Interviewer: How does a nanobody grip a largely helical patch where greasy side chains sit beside positive charges? That is the problem posed by this anti-sigma factor antagonist from the Bacteroidota/Chlorobiota group.

The target sequence is: MTQFLKIDNRDYLIITPGYKSIDASVSNEFKEKLINIIDEGNSYILIDLINVRYIDSIGLAGLISILKNTKDNGDIALSNLSETVKTYFRLTRMDRVFKLYNN

The starting nanobody is: QVKLEESGGGLVQAGGSLRLSCAASGSTSSIDFLGWFRQAPGKEREFVADINLILDRTYYADSVKGRFTIYRDNYKNTVYLQMNSLKPEDTAVYYCNALNITVIKDYWGQGTQVTVSS

The two are predicted to dock like this:
């Protein structure tokens, strides 16, 4: 059941969180889950946000922390951002920090 | 904790060139993006160009692509904007901007006036 997507000649492990909001209530849990995935050797991750309607500043800070931790030897890409999350990313320049896809 | 000092603005005829400088000081290790916005009278501040210091990549607004070049001095916390083929539409106050993405905080300079006469 493990799924991958090839991006720029790299296999990205697809993670589809079930949260409707990535916020303070789930941010630490989600960050720990991502760190565990990276520690298992999966440093190229595509997070499919198809179920996520909202991300707050605490959730975003968590994603940025993981990206910065992997930038030399990995990547965090995002897909299927809602219009609300897209607007937030554009206002904060996160659309130029993360690779963004529709898949 | 970050201070930005712009210089290099002025009056130039259309088709001319200017080079803007922005020197960053203070807690500069926390800067992830360093670049330029501009604001014309009666208009909203708009993005011009920046350097993503995480990925070492430059990015340009469509209206300036091919005419403006952004670069930095590797030994200084200084970013430059080389503006060629200037048009009257480029007339604006140009603001240096630094972004710390960890805390999502922007720092702004005081601005430098660029005036392009026809």
């Amino acid at each position: 059941m493990t799924q991958f997507l090839k991006i720029d000649n790299r296999d990205y492990l697809i993670i589809t969180p079930g949260y409707k909001s990535i916020d303070a209530s789930v941010s630490n849990e989600f960050k720990e889950k991502l760190i565990n995935i990276i520690d298992e050797g999966n440093s190229y991750i595509l997070i499919d946000l198809i179920n996520v309607r909202y991300i707050d500043s605490i959730g975003l800070a968590g994603l940025i922390s993981i990206l910065k931790n992997t930038k030399d030897n990995g990547d965090i890409a995002l897909s299927n951002l809602s219009e609300t999350v897209k607007t937030y990313f554009r206002l904060t320049r996160m659309d130029r920090v993360f690779k963004l896809y529709n898949n | 904790q970050v201070k930005l000092e712009e210089s290099g603005g002025g009056l130039v005829q259309a088709g001319g060139s200017l080079r803007l400088s922005c020197a960053a000081s203070g807690s500069t290790s926390s800067i992830d993006f360093l670049g330029w916005f501009r604001q014309a009278p009666g208009k909203e501040r708009e993005f011009v160009a920046d350097i993503n210091l995480i990925l070492d990549r430059t990015y340009y607004a469509d209206s300036v692509k091919g005419r403006f070049t952004i670069y930095r001095d590797n030994y200084k916390n200084t970013v430059y904007l080389q503006m060629n083929s200037l048009k009257p539409e480029d007339t604006a106050v140009y603001y240096c901007n630094a972004l710390n993405i960890t805390v999502i905080k922007d720092y702004w300079g005081q601005g430098t006036q660029v005036t392009v006469s026809s």

Designer: It needs to cover the greasy surface without burying unpartnered charges, and the starting design has no reliable pose. All structures and binding outcomes here are computed estimates, and none has been measured. Numbering runs sequentially along each chain, with no antibody scheme.

Interviewer: The opening round edits the binder's F to P at position 33 in CDR1 and D to M at position 50 in CDR2. Is predicted binding better, or not?

Designer: It's worse. An aromatic ring and a negative charge go together, and with no dependable pose, neither edit can be singled out.

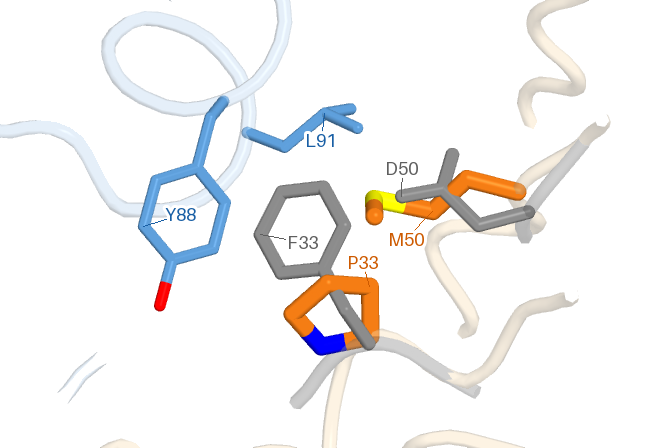
F to P at position 33 and D to M at position 50 near target Y88 and L91, with old side chains gray, new ones orange and target residues blue. The close-ups each come from a single predicted structure, whose polar contacts are dashed; the description keeps to bonds found in a majority of the models.

Interviewer: In the model, do N to T at position 52 in CDR2 and L to I at position 99 in CDR3 tighten or loosen the complex?

Designer: They loosen it. Both add branching beside the backbone, but there are no trustworthy contacts to explain the loss.

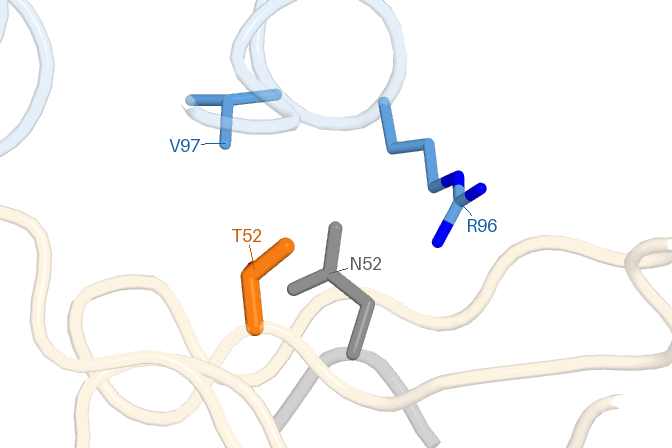
N to T at position 52, with target R96 and V97.

Interviewer: Compared with the current lead, still the starting design, does Y to E at position 59 in CDR2 improve predicted binding?

Designer: No, it's on a par. Trading the ring for an acid leaves the pose unsettled.

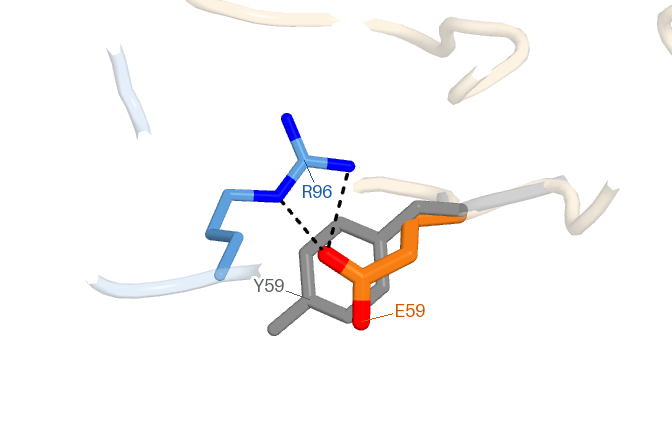
Y to E at position 59, with target R96.

Interviewer: Does Y to R at position 59 enhance predicted affinity?

Designer: No, it's diminished. A positive charge may suit this arginine-bearing site less than a negative one, though without a firm pose that is conjecture.

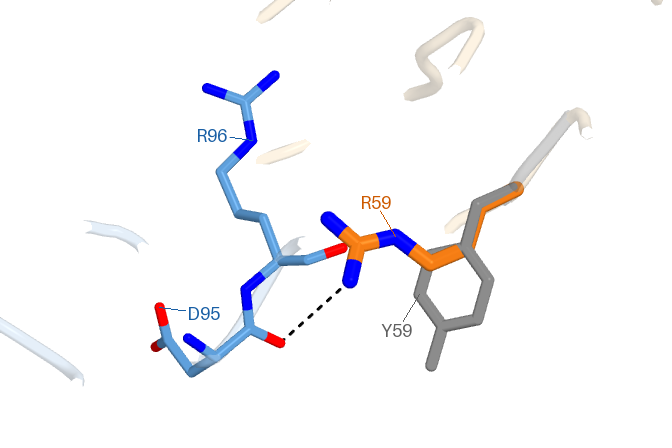
Y to R at position 59, with target D95 and R96.

Interviewer: Does L to V at position 99 reduce predicted affinity?

Designer: No, it leaves it as is. The side chain is shorter, still greasy, and the binder's placement stays uncertain.

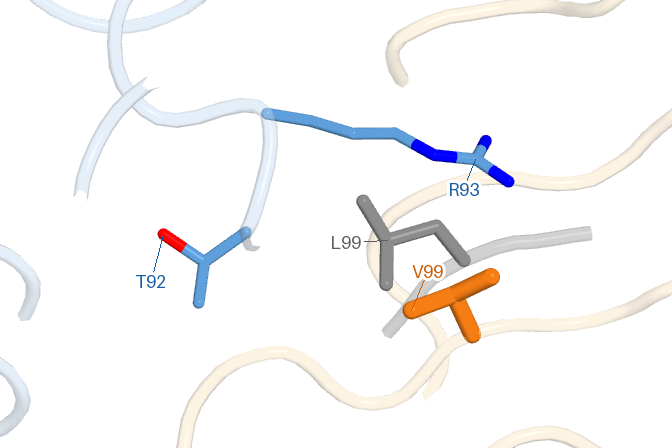
L to V at position 99, with target T92 and R93.

Interviewer: Weaker or stronger in the model: L to M at position 99?

Designer: Neither. A more flexible hydrophobic chain doesn't settle the pose either.

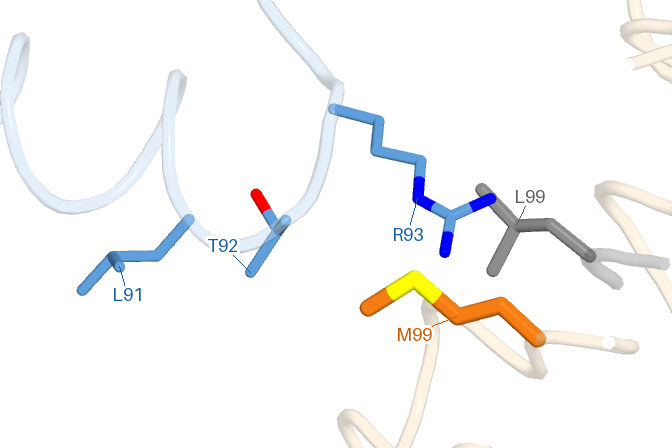
L to M at position 99, with target L91, T92 and R93.

Interviewer: Is predicted binding better after L to K at position 99 and I to D at position 101, both in CDR3?

Designer: No, it's worse. Charges are costly to bury, which could matter, but the edits come together and no pose is reliable.

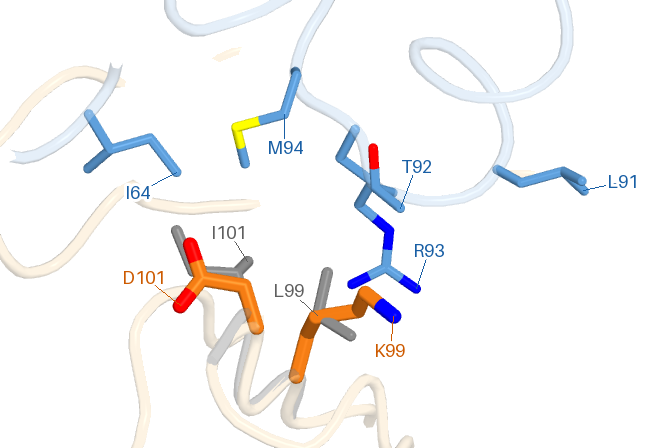
L to K at position 99 and I to D at position 101, with target I64, L91, T92, R93 and M94.

Interviewer: Does D to G at position 50 tighten or loosen the modelled complex?

Designer: It loosens it. The lost acid or the added backbone freedom might be responsible, but no dependable contacts tell us which.

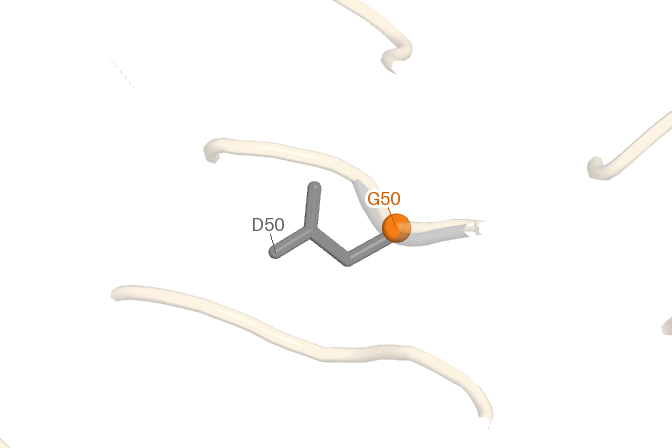
D to G at position 50, with no target residue close enough to draw.

Interviewer: Do D to A at position 50 and Y to L at position 59 improve predicted binding?

Designer: No, it declines, again without a firm pose. Every variant lacking binder D50 has fared worse, hinting that the acid is useful.

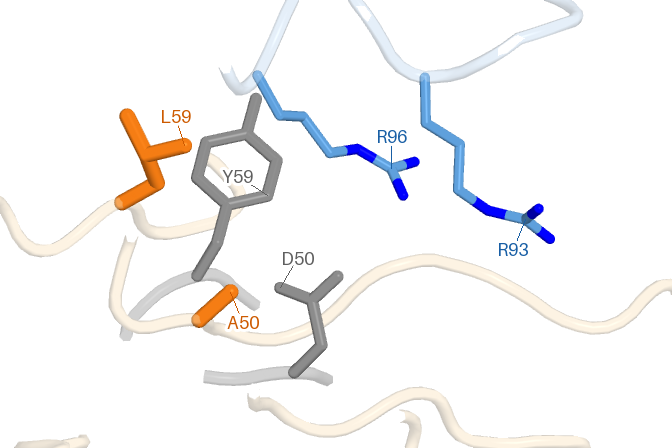
D to A at position 50 and Y to L at position 59, with target R93 and R96.

Interviewer: Does L to Y at position 99 enhance predicted affinity?

Designer: Yes, greatly, and this becomes the current lead. A credible pose appears, with binder Y99 lying against target T92 and R93 and hydrogen bonding to the T92 backbone. The ring and that bond plausibly help anchor CDR3 in this design.

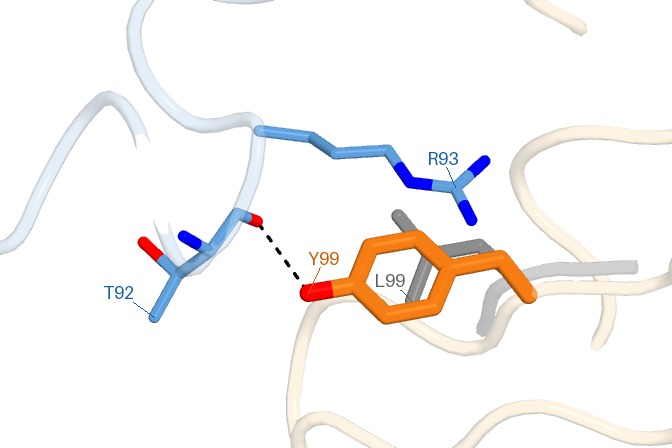
L to Y at position 99, with target T92 and R93.

Interviewer: On that lead, does F to L at position 33 reduce predicted affinity?

Designer: Yes, it does. Binder F33 rests on target R96 and V97, whereas L33 meets R93. The binder's I54 and L55 lose target V97, and its I101 loses R93. New contacts from binder F37, F47 and N52 apparently don't compensate, so F33 stays.

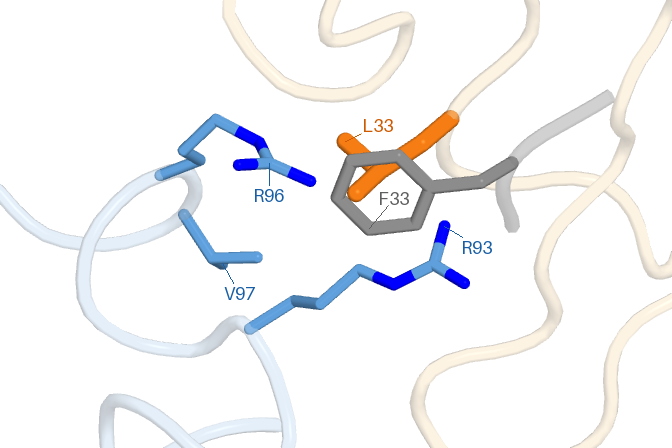
F to L at position 33, with target R93, R96 and V97.

Interviewer: Weaker or stronger in the model: D to N at position 106 in CDR3?

Designer: Neither, so the lead stands. Binder D106 forms a salt bridge with target R93, while N106 only grazes it. That charge pair seems dispensable.

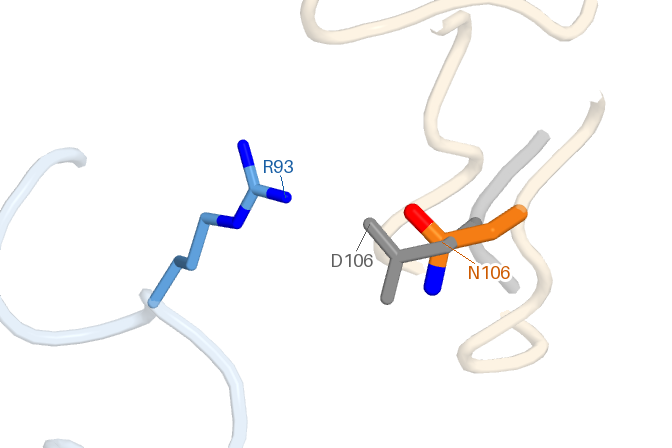
D to N at position 106, with target R93.

Interviewer: Is predicted binding better with N to F at position 52 together with D to N at position 106?

Designer: Better, yes, and both edits carry forward. Binder N52 hydrogen bonds to the backbone of target R96, whereas F52 nestles against target I64, M94 and V97. Binder N106 replaces the salt bridge to target R93 with a hydrogen bond.

The pose shifts too. Binder F33 gains target M94 and leaves R96, which binder F47 picks up. Binder L55 reaches target L67, while binder I54 loses V97 and binder D32 loses its salt bridge to K68. Since the edit at 106 is neutral alone, the ring covering greasy surface is the likelier cause, though F52 is never tried alone.

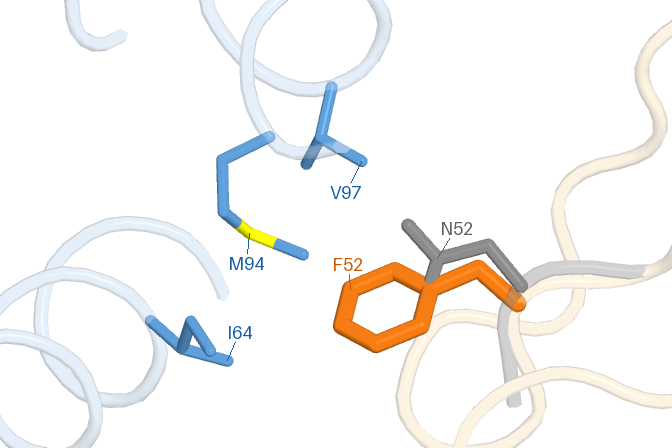
N to F at position 52, with target I64, M94 and V97 and the old binder laid onto the new pose.

Interviewer: Does N to I at position 97 in CDR3 tighten or loosen the modelled complex?

Designer: Neither, so binder N97 stays. Its hydrogen bond to target R93 gives way to a glancing touch, and binder F47 loses target R96. Those contacts appear to matter little.

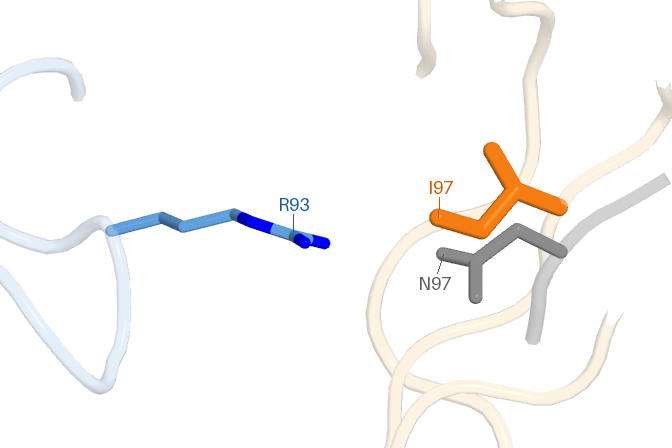
N to I at position 97, with target R93.

Interviewer: Compared with the current lead, does F to A at position 33 improve predicted binding?

Designer: No, it falls sharply. Binder F33 now sits against target R93, M94 and V97, while A33 keeps no lasting contact. Binder L55 gains target V97, apparently to little effect. With leucine also falling short, this position seems to need the broad ring.

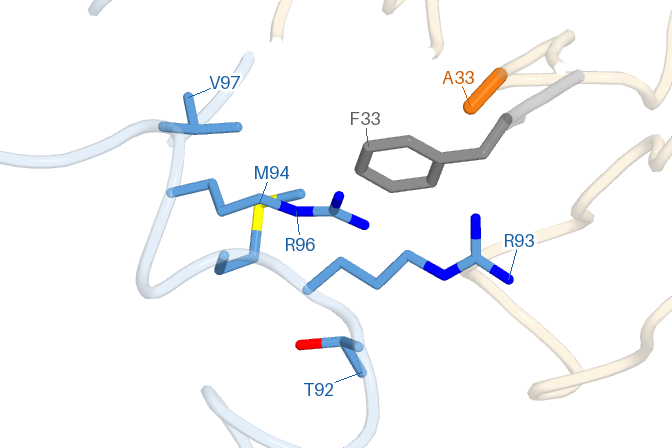
F to A at position 33, with target T92, R93, M94, R96 and V97.

Interviewer: Does Y to L at position 99 enhance predicted affinity?

Designer: Yes, and it becomes the current lead. Binder Y99 touches target L91, T92 and R93, with a hydrogen bond to the L91 backbone. L99 keeps only T92 and R93, but binder I104 gains target Y88 and T92. Perhaps tyrosine helps while the pose is unsettled, and once F52 and N106 are present, the smaller leucine lets CDR3 fit closer.

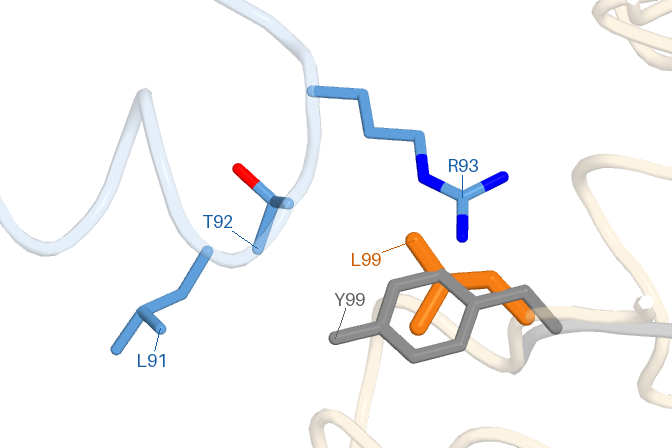
Y to L at position 99, with target L91, T92 and R93.

Interviewer: Which design is best overall?

Designer: That last one, predicted to bind far better than the start and with a confident interface. It differs only by N to F at position 52 and D to N at position 106.

Its sequence is: QVKLEESGGGLVQAGGSLRLSCAASGSTSSIDFLGWFRQAPGKEREFVADIFLILDRTYYADSVKGRFTIYRDNYKNTVYLQMNSLKPEDTAVYYCNALNITVIKNYWGQGTQVTVSS

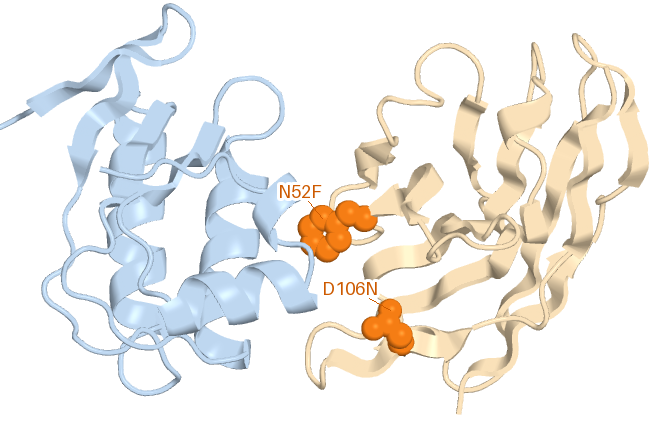
The final complex, with the target pale blue, the binder pale orange and side chains that differ from the start as orange spheres.

Interviewer: So what does this target want from a binder?

Designer: The predictions favor aromatic rings at binder positions 33 and 52, covering target M94 and V97, with F52 also reaching I64. They favor greasy CDR3 side chains, L99, I101 and I104, along the target's Y88, L91, T92 and R93, though the best size at 99 depends on the rest of the binder.

The target's arginines get both charge pairing and cover. Binder D50 forms salt bridges with R93 and R96, while binder F37 lies against R93, and F47 and Y59 against R96. Neutral amides at binder 97 and 106 hydrogen bond to R93, but seem less critical.

The models argue against shrinking binder F33, removing D50, putting arginine at 59, or charging 99 and 101 together.